The starting design was a 92-residue minibinder that laid one strand between two strands of its target, pairing backbone with both, while its second helix rested alongside. The target was the expansin-like EG45 domain of Dictyostelium discoideum Expansin-like protein 3.

Target sequence: AGNCGFEKLNGPLGPGNYMIAALGSKLYQNGAQCGQCFKISNSKNASVTVMATDSCHDAGYCQRDNHFDLSPAAFSILGPQSQGVLDGLSYVKVPCEVSGN

Starting binder: SSEALRRFLAAKRKVRRQMRRLKRMIENGASEKEIADQARKIIQSVLEAEQKFASEGLAKTTEELENEVRDFFEKNAPDLAELGSSVRNRKQ

The two are predicted to dock like this:
């Protein structure tokens, strides 16, 4: 489970490692953003919608204003997993809708 | 060049029209989905302008446009959208 307390999930956050994110401390807002969905886009117009299920707390990236730790599946939509960290992205908060067309 | 600047100014006007539309949509009670879709159009237009014009000697002016858009969201729709996000590949 993550810090949002979601032990079993359906839809985009159902069982397994789907499109989910741990929010950096400032974005997490002490749990206020739990369950919110974020559409994250890169400069090449690729995007992925993730649900916030957790927070991240390290002293580096997690303290940035607009940071996400993404599941590997979600990260791979935005860039190669070997890059580890991507910058220069954007997000828009969106309704949590069923993934698909 | 003066052509690049003219094209940038056109892109800037487009972004400003899109922001005015979003403000009216919020004031008129548009749905969350409609608001999110319009916010995404603004974000896409700014990112396209950065890609196209920053390398043409207009990096400072594209940064100023980005700041204008950030200020717009902060004032009119806080927490809705943001530029400059980072993402990290989460280990198991």

All structures and shifts in binding described here came from computation, not experiment. Each variant mutated the reference, meaning the best binder so far.

L80M changed a loop leucine that lay against target V92 and made a backbone hydrogen bond with target K93. The modelled interface deteriorated. Methionine kept the bond but lost the packing, suggesting that branched leucine fitted better.

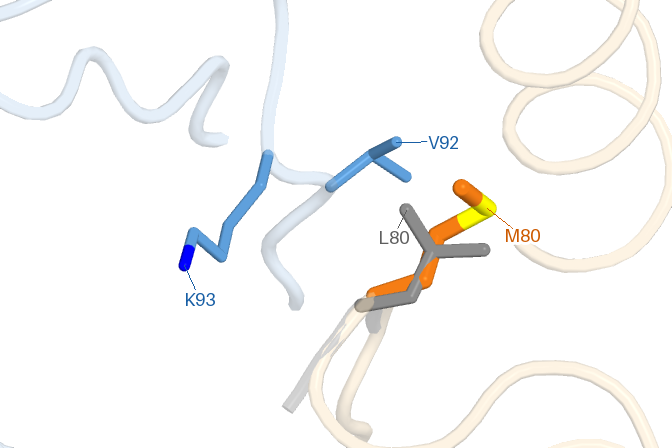
L80M beside target V92 and K93, with the old side chain gray, the new one orange and target residues blue. In every panel, a dashed line is a polar contact in that particular model; a bond that most other predictions lack is treated as absent in the text.

A81Y/S85L/R88V altered three strand residues: A81 touched target V92, S85 touched target L89 and S90, and R88 formed salt bridges with target D58 and D69. The set was predicted to destabilize the complex greatly. No reliable pose emerged; lost charge pairing and crowding were both plausible causes.

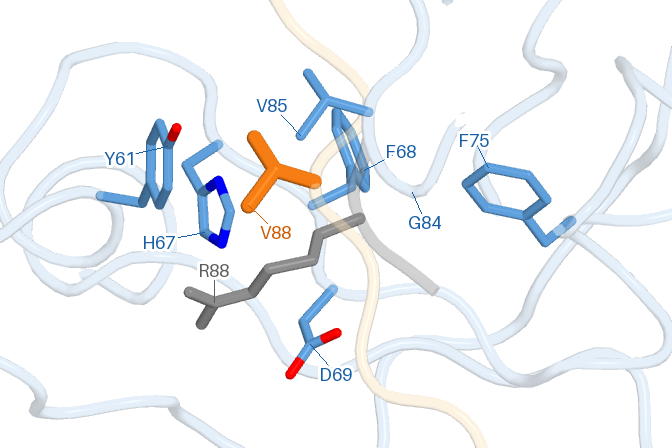
R88V among target Y61, F68, D69 and V85.

I43D replaced a helix isoleucine that only grazed target S90 and V92. The modelled interface deteriorated sharply, and the binder could not be placed confidently. A charge here may have disrupted hydrophobic packing that supported the helix.

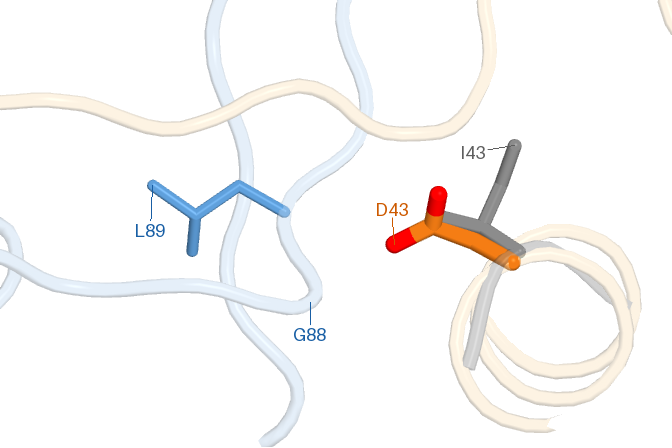
I43D near target G88 and L89, with the old binder laid onto the new pose.

E82V changed a strand glutamate resting on target N66 and Y91. It was predicted to destabilize the complex. Valine kept both contacts and the backbone bond to target Y91, leaving the loss unexplained.

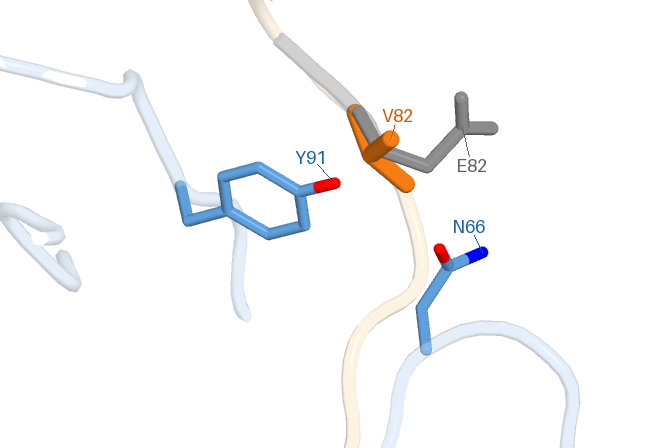
E82V beside target N66 and Y91.

D79G removed a loop side chain that brushed target Q29, Y91 and K93. The modelled interface improved slightly, and this became the reference. Glycine added no contacts, so it perhaps let the loop settle more easily.

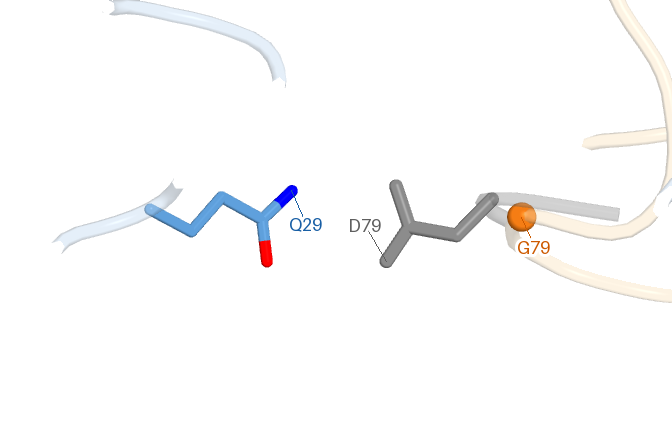
D79G near target Q29.

A39M enlarged a helix alanine seated against target V92. The prediction was a less stable complex. Methionine still touched that valine, but binder L80 no longer did, hinting at competition for limited space.

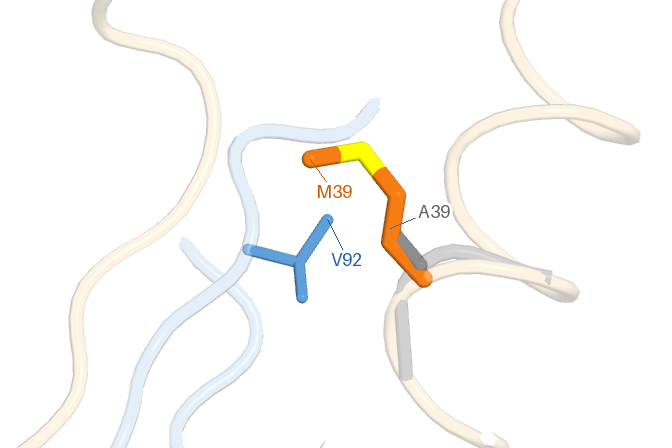
A39M beside target V92.

R40S/L80S/G84V changed an arginine close to the like-charged target K39, the leucine on target V92, and a glycine backbone-bonded to target L89. Together they made the modelled interface deteriorate. Binder V84 reached target F68 and L89 through Y91, but neither new serine packed firmly, and binder S85 lost its backbone bonds. Disturbed strand pairing may have outweighed the added packing.

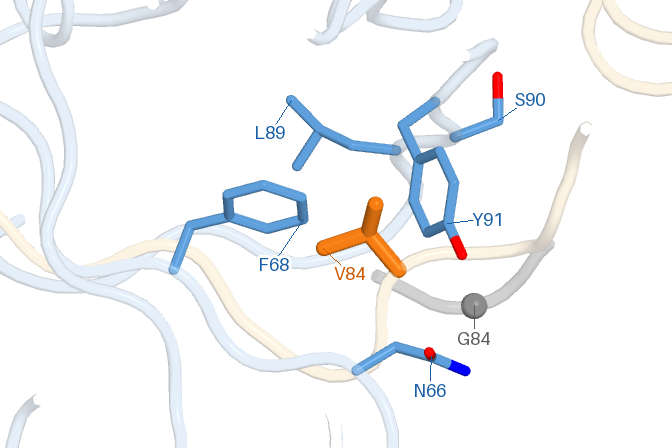
G84V among target F68, L89, S90 and Y91.

In Q51L/L80W/S86Y, the original glutamine skimmed target S43, the leucine met target V92, and the serine hydrogen-bonded with target N66, H67 and F68. A large destabilization was predicted, with no dependable pose. Either aromatic ring might have been too bulky for its site.

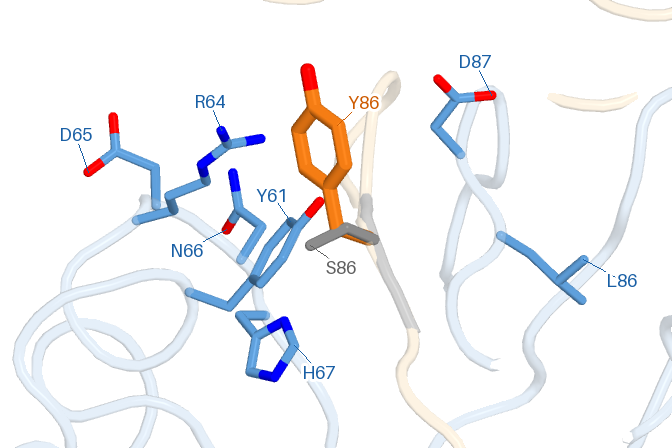
S86Y among target Y61, N66, H67 and D87.

E82F put an aromatic ring where glutamate met target N66 and Y91. Predicted stability was essentially unchanged, and the reference stayed. Phenylalanine kept the same contacts, suggesting that the charge was dispensable.

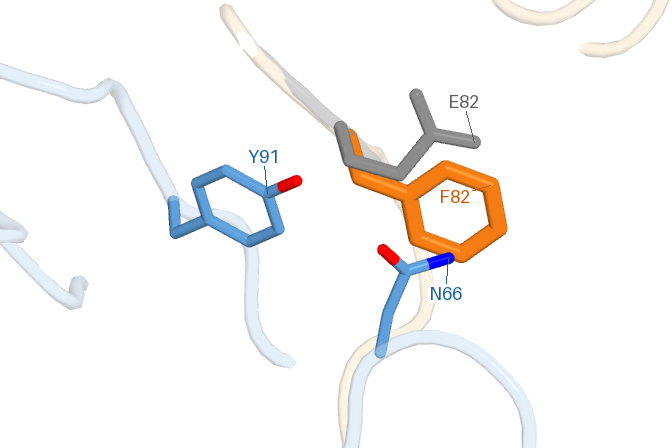
E82F beside target N66 and Y91.

L80E swapped the leucine on target V92 for an acid. The modelled interface deteriorated severely. As with methionine, only the backbone bond to target K93 remained; the greater penalty probably reflected the cost of stripping water from a carboxylate beside a nonpolar surface.

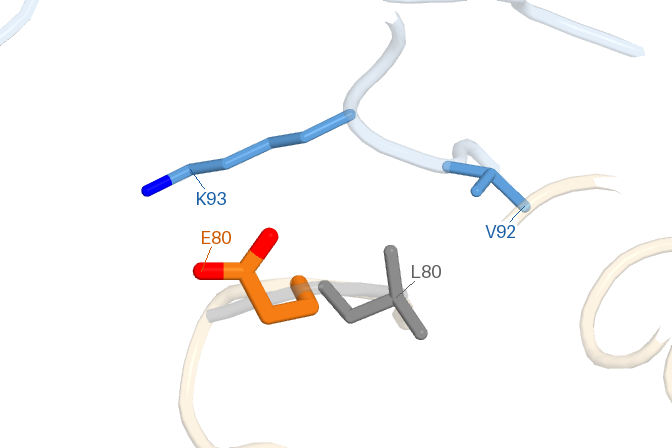
L80E beside target V92 and K93.

R40T/I43V/N89P involved both helix and strand. Binder R40 lay near target K39 and hydrogen-bonded to target S41 and N45, I43 grazed target S90, and N89 touched target F75 and G84. This variant was predicted to stabilize the complex greatly and became the reference. Threonine packed against target K39 and valine against target S90 and V92, while proline kept the asparagine's packing without its backbone bond to target G84. Relief of charge repulsion, a closer helix fit and a stiffer strand end could each have contributed, but none was tested alone.

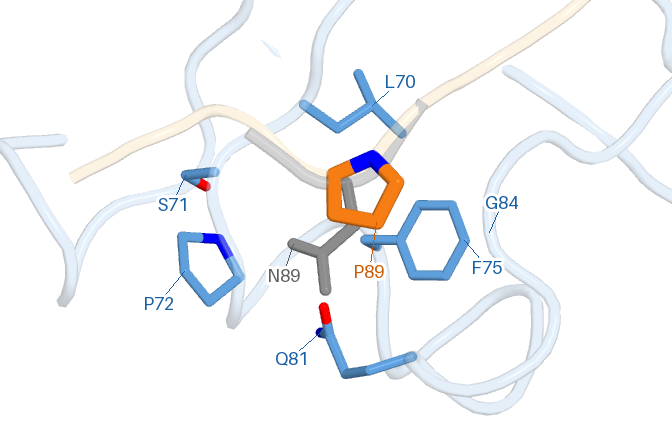
N89P among target P72, F75, Q81 and G84.

Q51T/S86E/V87L changed residues hydrogen-bonded to target S43 and H67, plus a valine nestled among target I40, F68, L70, F75, L78, L86 and L89. The modelled interface deteriorated drastically. Without a trustworthy pose the cause was uncertain, though leucine may have overfilled the pocket, or glutamate upset the strand's hydrogen bonds.

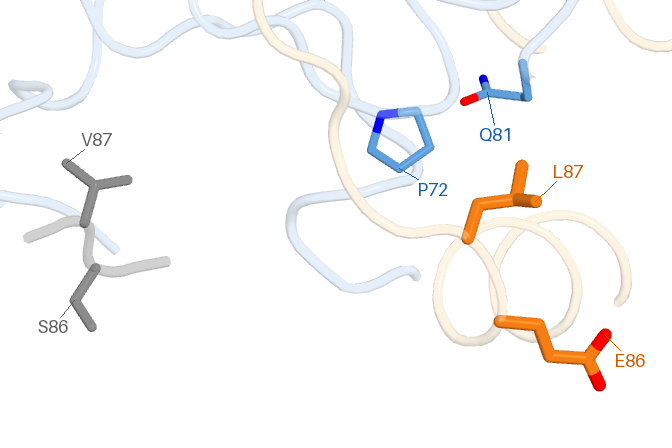
V87L and S86E near target P72 and Q81, with the old binder laid onto the new pose.

A81V added bulk to a strand alanine touching target V92. It was predicted to destabilize the complex slightly. The contact persisted, but binder A39, V43 and Q44 lost contacts, as though valine had nudged the helix away.

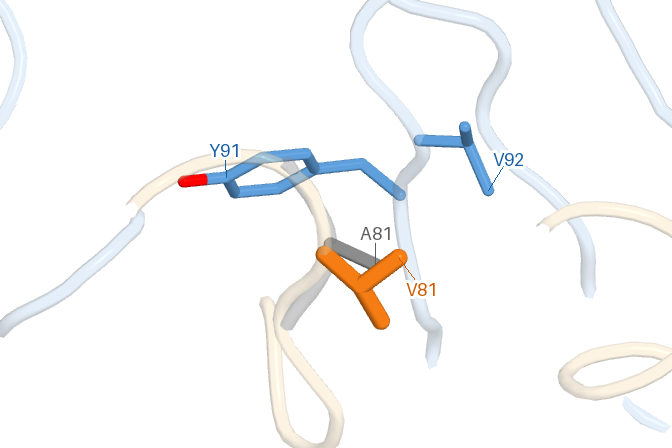
A81V beside target Y91 and V92.

T40Y/L47M/S85Q replaced the threonine on target K39, a leucine spanning target S41 through S43 and S90, and the serine on target L89 and S90. The modelled interface held about level, so the reference stayed. Tyrosine hydrogen-bonded to target N45, methionine reached target L89, and glutamine bonded to target N66. Binder V43 and L80 both lost their packing on target V92, possibly cancelling those gains.

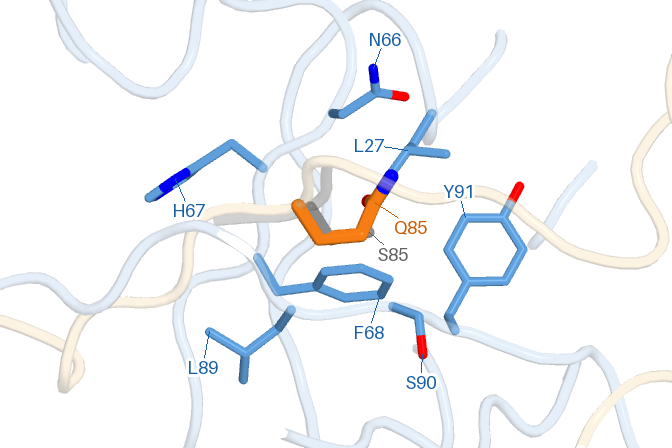
S85Q among target N66, F68, L89, S90 and Y91.

E32W/T40V/S86W changed residues that contacted target P95, K39 and H67, respectively. The complex was predicted to be far less stable, and no convincing pose formed. Every variant that enlarged binder S86 behaved this way, suggesting little room there, although each carried other mutations.

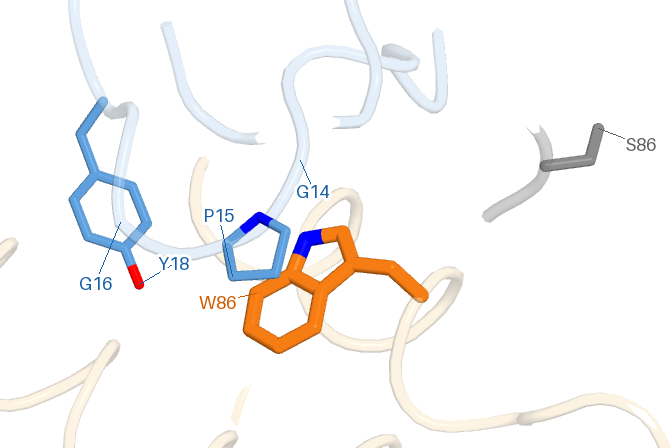
S86W near target G14, P15, G16 and Y18, with the old binder laid onto the new pose.

L83F replaced a strand leucine in faint contact with target L89 and S90. A slight improvement in the modelled interface made this the reference. Phenylalanine packed against target S90, and binder S85 gained a hydrogen bond to the backbone of target N66. The broader ring probably covered surface that leucine scarcely reached.

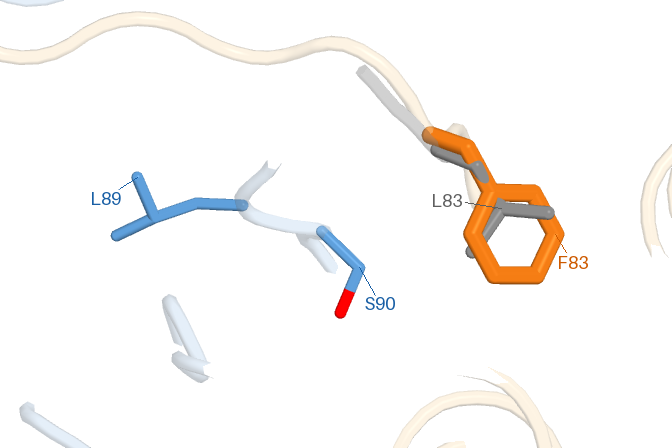
L83F beside target L89 and S90.

L47V/G79Y/R90L changed the leucine along target S41 through S43, the glycine near target Y91 and K93, and an arginine salt-bridged to target D54. Predicted stability hardly moved, and the variant was not kept. Valine had no steady target contact, tyrosine hydrogen-bonded to target Q29, and leucine lost the salt bridge but packed along target D69 through S71. Gains and losses may have balanced.

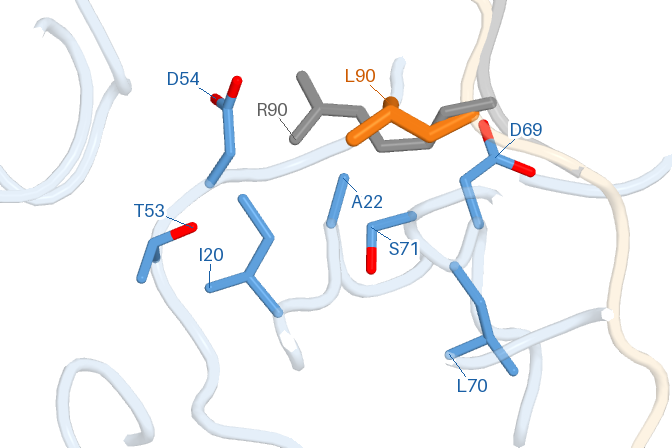
R90L among target D54, D69, L70 and S71.

E82F was tried again, now beside binder F83, with the glutamate still resting on target N66 and Y91. The modelled interface was about as good as before, and the reference stayed. Phenylalanine kept its packing and backbone bond with target Y91 but left target N66, again suggesting no particular need for glutamate.

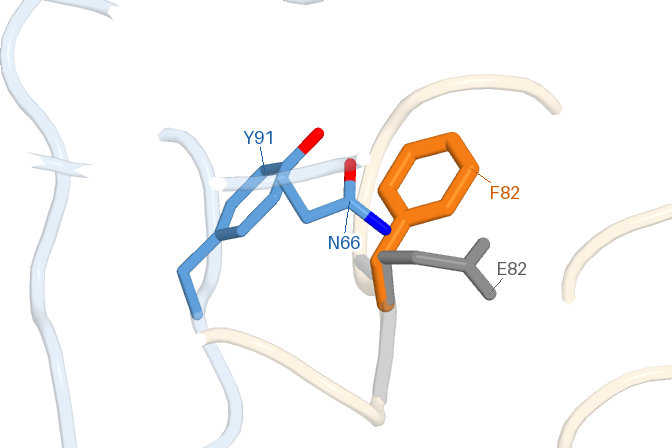
E82F near target N66 and Y91.

The best design overall carried R40T/I43V/D79G/L83F/N89P and was predicted to form a far more stable complex than the start.

Final binder: SSEALRRFLAAKRKVRRQMRRLKRMIENGASEKEIADQATKIVQSVLEAEQKFASEGLAKTTEELENEVRDFFEKNAPGLAEFGSSVRPRKQ

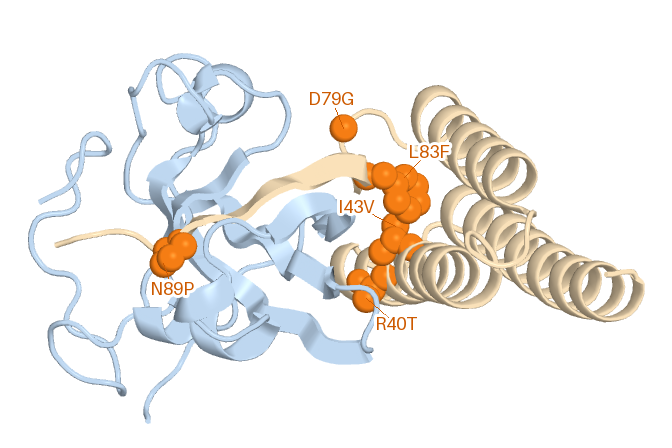
The final complex, with the target pale blue, the binder pale orange and side chains that differ from the start as orange spheres.

For this target, the predictions favored a binder strand that kept its backbone pairing on both sides. Its core was small G84 and S86, V87 in the hydrophobic pocket, and positive R88 against target D58 and D69, although these were only mutated in combinations. Around target V92, the preferred binder residues were leucine at 80, alanines at 39 and 81, and a nonpolar side chain at 43.

The predictions also favored neutral T40, V43 and P89 as a group in the binder, with small gains from flexible G79 and aromatic F83, while position 82 accepted glutamate or phenylalanine better than valine. They disfavored acids at binder positions 43 and 80, extra bulk at 39 and 81, and probably large side chains at 86 or changes that cost the strand its central backbone bonds.